User: The target is small ubiquitin-related modifier (SUMO), with this sequence: MSDEKNSKPGQEVKSEGSDHINLKVTGSDGSVVQFKIKRHTPLRKLMQAYCDRQGQSMSLIRFRFDGQAINENDTPNKLEMEDEDTIDVFTQQTGGRRS

The starting binder is a nanobody, numbered sequentially along its chain: QGQLVESGGGLVQPGGSLRLSCADAGDTSGTYSLAWYRQAPGKERELVARIYSGGRTNYADFVKGRFTISRDNAKSTLYLQMNSLKPEDTAMYYCARVDRLDSDLYQYYWGQGTRVTVSA

Computed backbone of the complex, before any changes:
């Protein structure tokens, strides 16, 4: 019986067992911001940090992974993100809603 | 904010030396570590050397003894002294700054790279 043992973190970044993954956040202007985040940390922390450093309100932009909206309590693990995955950022258009 | 600009790359013969520089014009007060990475064509970007804000350094196994990372805090400039260069060191070299935003969240800033070619 083998003890569950993660090997060296650098060698296991692209496999299971790593506590952190690298994610790229890509804006519509082609800009890329890279974060490293724990797999169990709510992505709201990443989204808020992005907004703060870009000087934008969270209510004005949307984050998507593989075409799906990212909810504030989603985690990298829940969405099955892998190292070097990309999150896309879009400006939320607010015209015509509920009218 | 926070633009990193590498310089010092070029063409050099095997056994030669180069010194790479990375100027960081951004707000560096939150810096956790600075690093050099490299990427050869068709390969993944890999760590070469890292220096933490406290001064501790870490080197990839393939470059220990040949390269030295250092920082000039007054000039906000990161250096990589590369000696005894080999053809295998041919790559784009990237400077990175890592800021710690929270215990579980870090942000990376990257430069555009400087090319190093080691050829006879």
């Amino acid at each position: 019986m083998s003890d569950e043992k993660n090997s060296k973190p650098g060698q296991e970044v692209k496999s299971e067992g790593s506590d952190h993954i690298n994610l790229k956040v890509t804006g519509s202007d082609g800009s890329v911001v890279q974060f490293k985040i724990k797999r169990h940390t709510p992505l709201r922390k990443l989204m808020q940090a992005y907004c703060d450093r870009q000087g934008q309100s969270m209510s004005l932009i949307r984050f998507r992974f593989d075409g799906q909206a990212i909810n504030e309590n989603d985690t990298p693990n829940k969405l099955e993100m892998e190292d070097e995955d990309t999150i896309d950022v879009f400006t939320q258009q607010t015209g015509g809603r509920r009218s | 904010q926070g633009q990193l600009v590498e310089s010092g790359g070029g063409l050099v013969q095997p056994g030669g030396s180069l010194r790479l520089s990375c100027a960081d014009a951004g707000d560096t007060s939150g810096t956790y570590s600075l690093a050099w990475y490299r990427q050869a064509p068709g390969k993944e970007r890999e760590l070469v050397a890292r220096i933490y804000s406290g001064g501790r350094t870490n080197y990839a196994d393939f470059v220990k003894g040949r390269f030295t990372i250092s920082r000039d805090n007054a000039k906000s400039t990161l250096y990589l002294q590369m000696n005894s260069l080999k053809p295998e060191d041919t790559a784009m070299y990237y400077c990175a700054r890592v800021d710690r935003l929270d215990s579980d969240l870090y942000q990376y800033y990257w430069g555009q790279g400087t090319r190093v070619t080691v050829s006879a």

Reply: All structures and effects on binding here are computed rather than measured, with each outcome reflecting how a structure prediction model rates the interface.

User: The first trial makes D102->Q and D104->H in the binder's CDR3 loop. What happens?

Reply: Predicted binding is greatly reduced. In the starting design, both aspartates form salt bridges with target K45. D104 also rests against target K38 and T41, hydrogen bonding to T41 and, backbone to backbone, to K38. The variant has no reliable pose, but losing both negative charges beside a lysine is a plausible cause. The starting design remains the template, the best design so far.

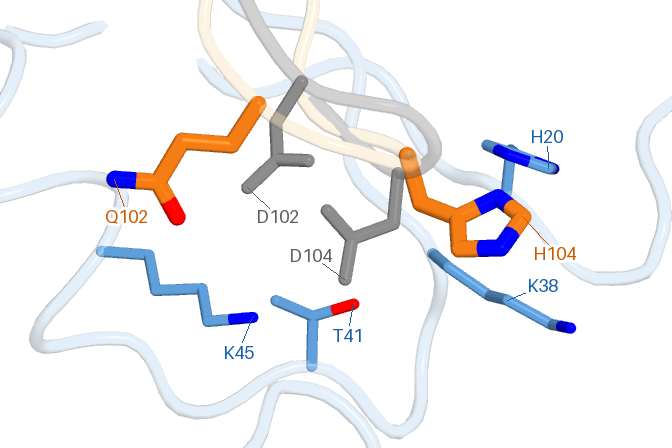
D102->Q and D104->H, with old side chains in gray, new ones in orange, and target H20, K38, T41 and K45 in blue. Only one of the repeated predictions is pictured each time, with dashes for its possible hydrogen bonds; a bond that most other predictions lack is treated as absent in the text.

User: What about R97->Y, D104->T and L105->E, all in CDR3?

Reply: These mutations are predicted to diminish binding. Replacing R97 removes a positive charge close to target R53, but threonine cannot keep the salt bridge of D104. L105 nestles among target F35, I37, K45 and L46, a largely hydrophobic patch that probably suits glutamate poorly. The new contacts are uncertain.

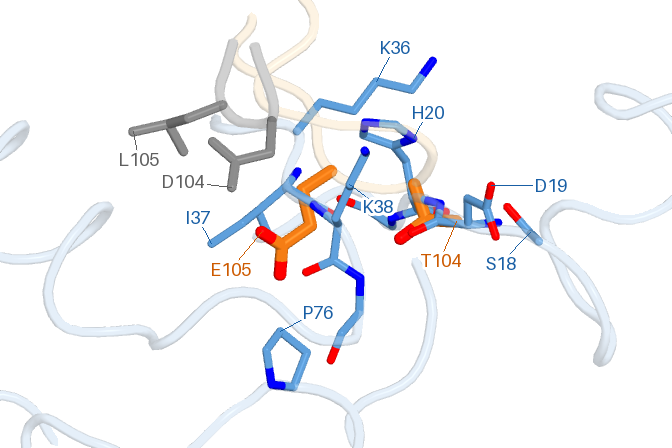
L105->E and D104->T laid onto the template's pose, near target H20, K36, I37 and K38.

User: And D104->Y with Y106->F?

Reply: Predicted binding falls sharply, and the binder cannot be placed with confidence. Y106 lies against target K36 and shares a backbone hydrogen bond with it, both of which phenylalanine could in principle preserve. Suspicion therefore falls more on D104->Y, which swaps a small acid for a bulky neutral ring.

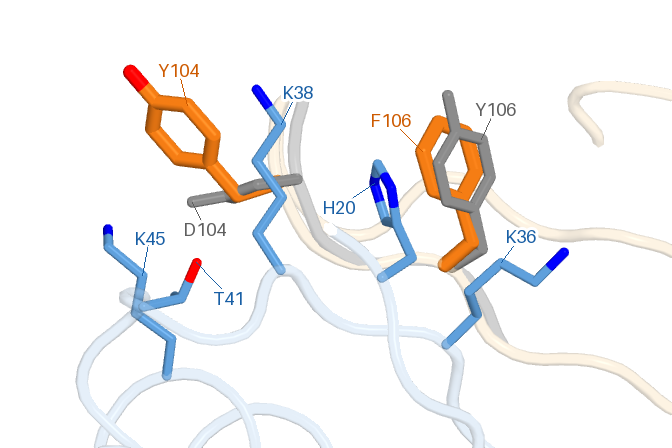
D104->Y and Y106->F with target H20, K36, K38, T41 and K45.

User: How do D102->F, D104->F and Y108->N fare?

Reply: They are predicted to diminish binding severely. The phenylalanines remove both acidic partners of target K45, while asparagine replaces a ring that lies along target Q34 and K36. With no dependable pose, it is unclear whether the backbone hydrogen bond from binder position 108 to target Q34 survives.

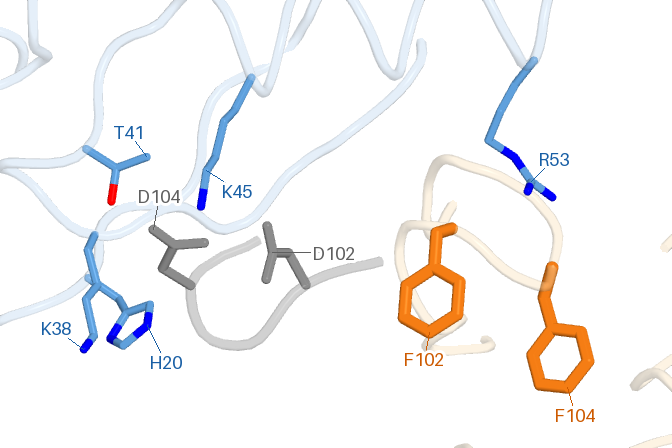
D102->F and D104->F overlaid on the template's pose, with target H20, K38, T41, K45 and R53.

User: What does R97->I with D104->S do?

Reply: Predicted binding is essentially unchanged, so the template stays. Serine keeps the backbone bond to target K38, still touches K38 and T41, and trades the K45 salt bridge for a hydrogen bond. I97 makes no lasting contact, whereas R97 sits near the like charge of target R53. The pose shifts, and binder S103 gains a backbone hydrogen bond to target H20. A small polar residue thus seems tolerable at 104, although relief of repulsion at 97 could mask a cost.

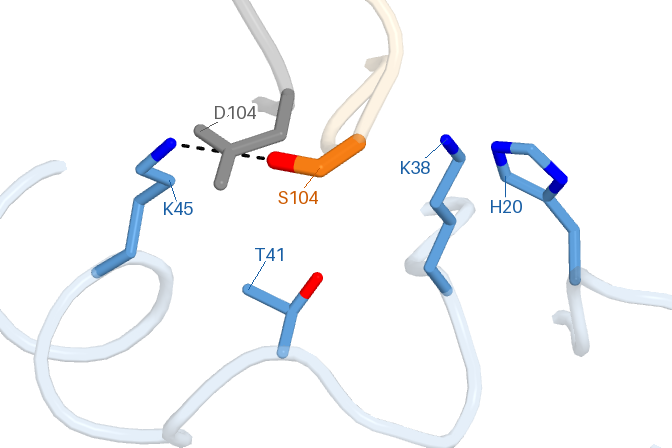
D104->S beside target H20, K38, T41 and K45.

User: Suppose D104->Y is paired with Y106->D?

Reply: A large reduction in binding is predicted, with no trustworthy placement of the binder. Position 104 again loses the charge that pairs with target K45, and position 106 loses the ring that covers target K36. A new acid near that lysine apparently does not compensate.

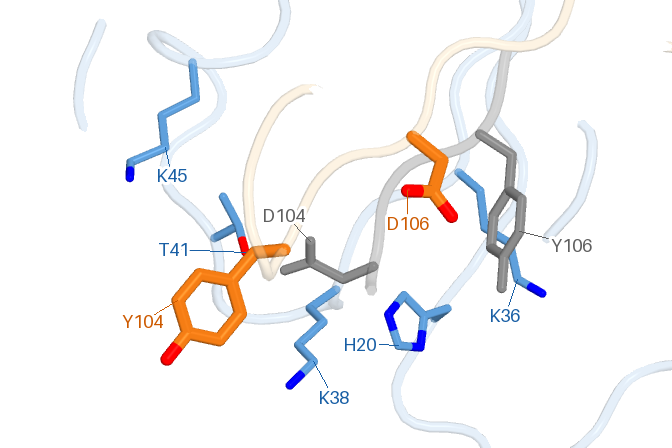
D104->Y and Y106->D among target H20, K36, K38, T41 and K45.

User: What comes of S103->R, L105->Q and Y106->M?

Reply: Predicted binding drops steeply. S103 only grazes target H20, and arginine would add positive charge near a lysine-rich surface. Glutamine would put a polar group where L105 meets target F35, I37 and L46, and methionine removes the ring against target K36. Any of these could contribute, and the pose is too uncertain to say more.

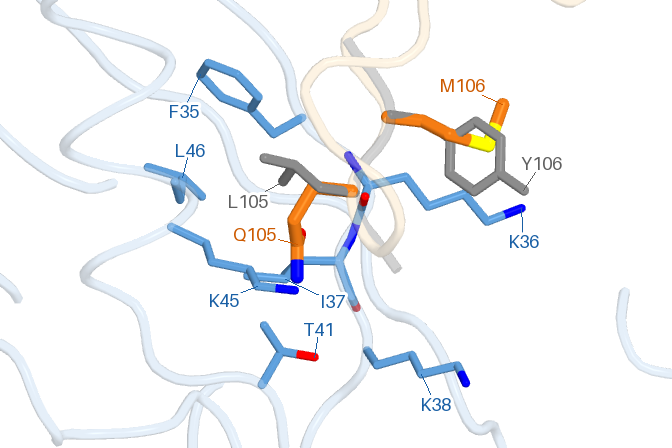
L105->Q and Y106->M laid onto the template's pose, with target F35, K36, I37, K45 and L46.

User: And D102->E with D104->R?

Reply: This pair is predicted to diminish binding greatly. Glutamate retains the charge that D102 offers target K45, but arginine reverses the charge at 104, next to target K38 and K45. Repulsion is a reasonable inference, though no reliable pose emerges to support it.

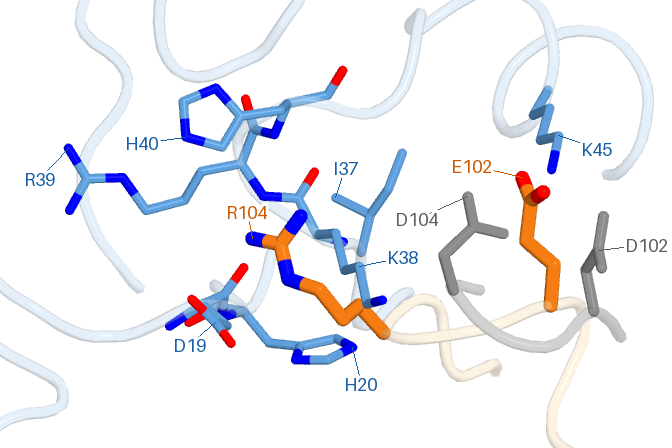
D102->E and D104->R superposed on the template's pose, near target H20, K38, R39 and K45.

User: What about R100->E and Q107->S, also in CDR3?

Reply: Predicted binding is improved, and this variant becomes the template. Q107 touches target V33 and F35 and hydrogen bonds to target R53; serine gives up only V33. As the pose shifts, binder Y108 gains a backbone hydrogen bond to target R53 and Y109 settles against that arginine, while L101 leaves target F35. The smaller serine may let the loop approach R53 more closely. Position 100 has no steady contact either way, but its new negative charge may suit this basic surface, so neither mutation can take sole credit.

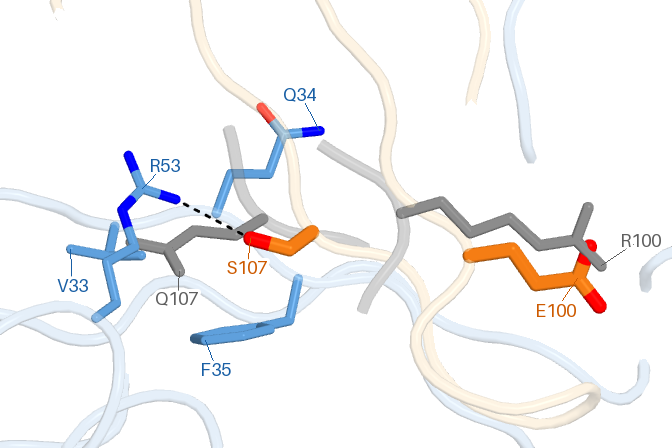
Q107->S and R100->E with target V33, Q34, F35 and R53.

User: On that template, what do D104->K, Y108->W and Y109->W do?

Reply: They greatly reduce predicted binding. In this template, D104 forms salt bridges with both target K38 and K45, which lysine would be expected to repel. The larger tryptophans might also disturb the fit of Y108 against target Q34 and K36, and of Y109 against target R53. The variant's own contacts cannot be assigned reliably.

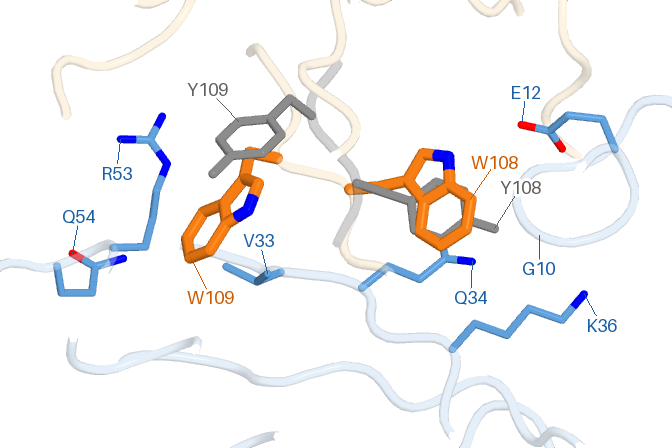
Y108->W and Y109->W near target V33, Q34, K36, R53 and Q54.

User: How about G30->R, S33->Y and L34->M in the binder's CDR1?

Reply: Together they are predicted to boost binding, and all three enter the template. None of these positions touches the target consistently, before or after. The pose shifts and binder Y108 gains contact with target F35, so the effect may be indirect, but the contacts do not reveal which mutation matters or how.

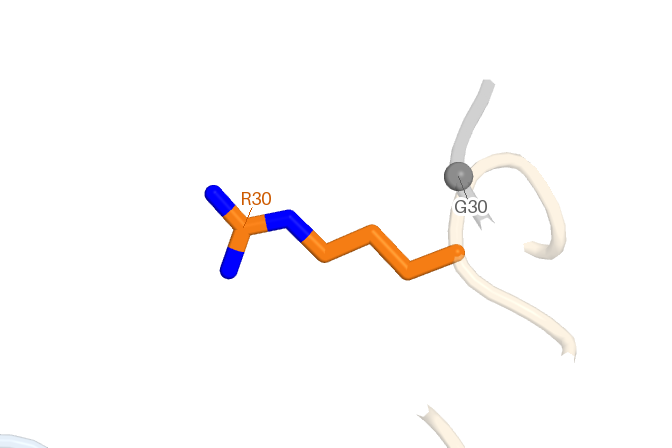
G30->R, with no target residue close enough to be drawn.

User: What follows from Y52->V in CDR2, with D104->K and L105->I?

Reply: Predicted binding is much reduced. In a shifted pose, K104 still touches target K38 but loses the backbone bond to it, the contacts with target T41 and the salt bridge to K45. I105 keeps target F35, I37 and L46 but no longer reaches K45. Binder position 52 stays off the interface, and Y108 picks up target K36. A positive charge at 104 again looks like the main liability.

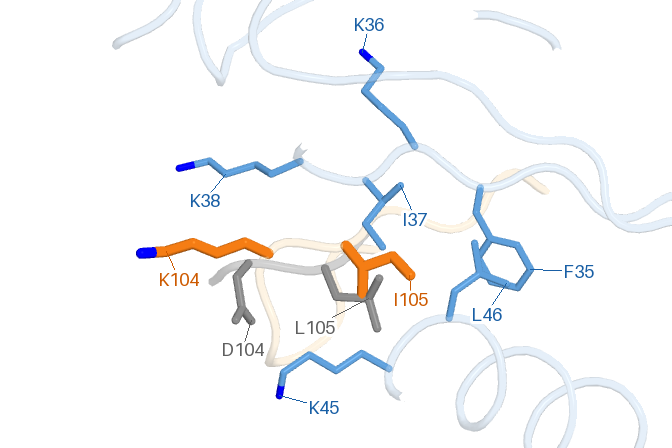
D104->K and L105->I, with the old binder laid onto the new pose, beside target F35, I37, K38, K45 and L46.

User: And Y32->E in CDR1, with L105->M and Y106->D?

Reply: The combination is predicted to diminish binding strongly. Methionine meets the same target residues as leucine, and binder position 32 has no stable contact in either form. D106 keeps the backbone bond to target K36 but loses the tyrosine's packing against target H20 and K36. That lost ring is the most visible explanation, even though the pose shifts and binder L101 regains target F35.

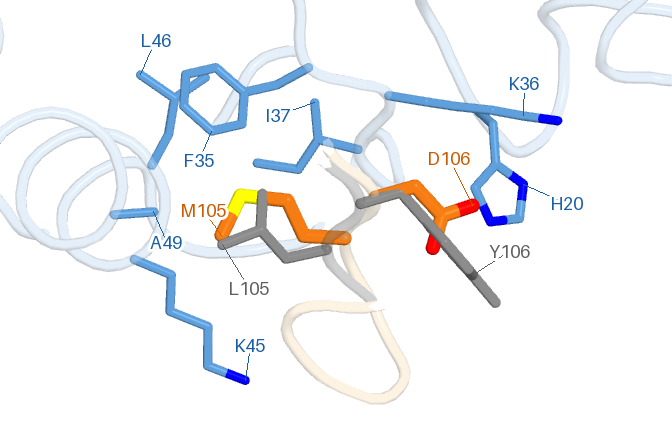
L105->M and Y106->D with target H20, F35, K36, I37, K45 and L46.

User: What happens with E100->A and S107->I?

Reply: Predicted binding is reduced. Isoleucine touches target V33, F35 and R53 but cannot make serine's hydrogen bond to R53, and the shifted pose also costs binder Y108 its backbone bond to that arginine. Hydrophobic contact seems a poor exchange for those bonds. A100 makes no regular contact, though the loss of negative charge may matter too.

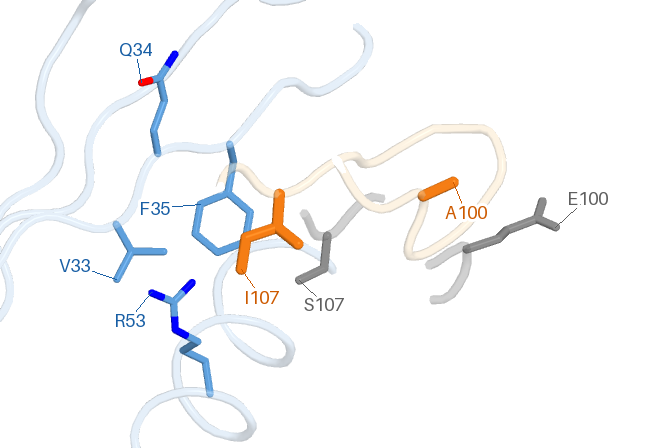
S107->I and E100->A with target V33, Q34, F35 and R53.

User: What about Y33->S, D102->S and S107->L in the binder?

Reply: These bring a large fall in predicted binding. Like isoleucine, leucine lies against target V33, F35 and R53 without the hydrogen bond. The pose moves, and binder Y108 loses both its F35 contact and its bond to R53, although D99 gains a salt bridge to that arginine. S102 gives up the salt bridge to target K45, and S33 undoes a CDR1 mutation away from the interface. Either might explain why the loss exceeds that of the previous trial.

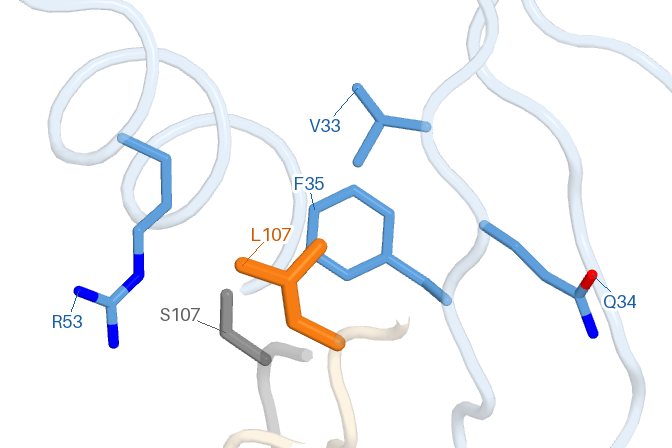
S107->L beside target V33, Q34, F35 and R53.

User: How do D104->E and Y109->D turn out?

Reply: They are predicted to diminish binding. E104 keeps every kind of contact that aspartate makes with target K38, T41 and K45, while D109 replaces the ring against target R53 with a salt bridge. These contacts do not readily explain the loss. The pose shifts, so perhaps the longer glutamate fits less well, or the arginine is better served by an aromatic face.

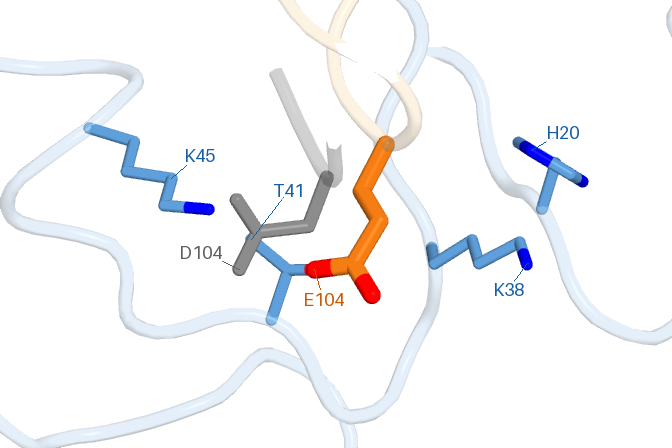
D104->E with target H20, K38, T41 and K45.

User: And M34->K in CDR1, with Y52->F and S53->R in CDR2?

Reply: Predicted binding stays about the same, and the template is kept. None of these binder positions makes persistent contact with the target, before or after, which fits the lack of effect.

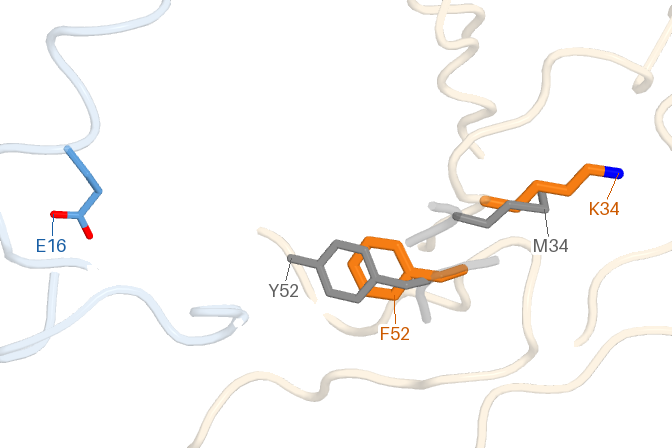
Y52->F and M34->K, with target E16.

User: Which design is best overall?

Reply: It is the template carrying G30->R, S33->Y, L34->M, R100->E and Q107->S. Its interface is confidently modelled, and its predicted binding is greatly improved over the start.

Its sequence is: QGQLVESGGGLVQPGGSLRLSCADAGDTSRTYYMAWYRQAPGKERELVARIYSGGRTNYADFVKGRFTISRDNAKSTLYLQMNSLKPEDTAMYYCARVDELDSDLYSYYWGQGTRVTVSA

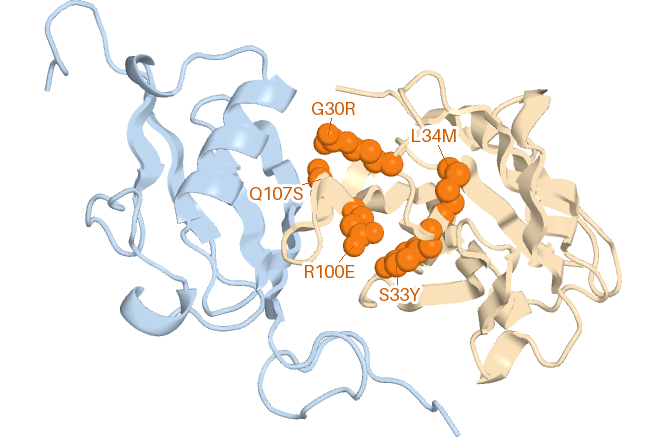
The whole final complex, with the target in pale blue, the binder in pale orange and side chains that differ from the start as orange spheres.

User: What does this target want from a binder?

Reply: The predictions favor a CDR3 that runs along the target's strand, with binder positions 104, 106 and 108 bonding backbone to backbone with target K38, K36 and Q34. Since mutations always come in groups here, individual side chain preferences are inferences.

The favored binder has aspartates at 102 and 104 facing target K45, though serine at 104 appears tolerable alongside R97->I. It has leucine at 105 against target F35, I37 and L46, and a small hydrogen-bonding residue at 107 for target R53. Tyrosines supply packing, with 106 on target H20 and K36, 108 on Q34 and F35, and 109 on R53. Binder S103 and framework W110 add hydrogen bonds to target H20 and Q34, respectively. Glutamate at 100 and the retained CDR1 mutations may help indirectly.

The predictions argue against positive or aromatic side chains at 104, polar ones at 105, bulky aliphatic ones at 107, and trading the tyrosines at 106 or 109 for aspartate, even beside a basic target residue.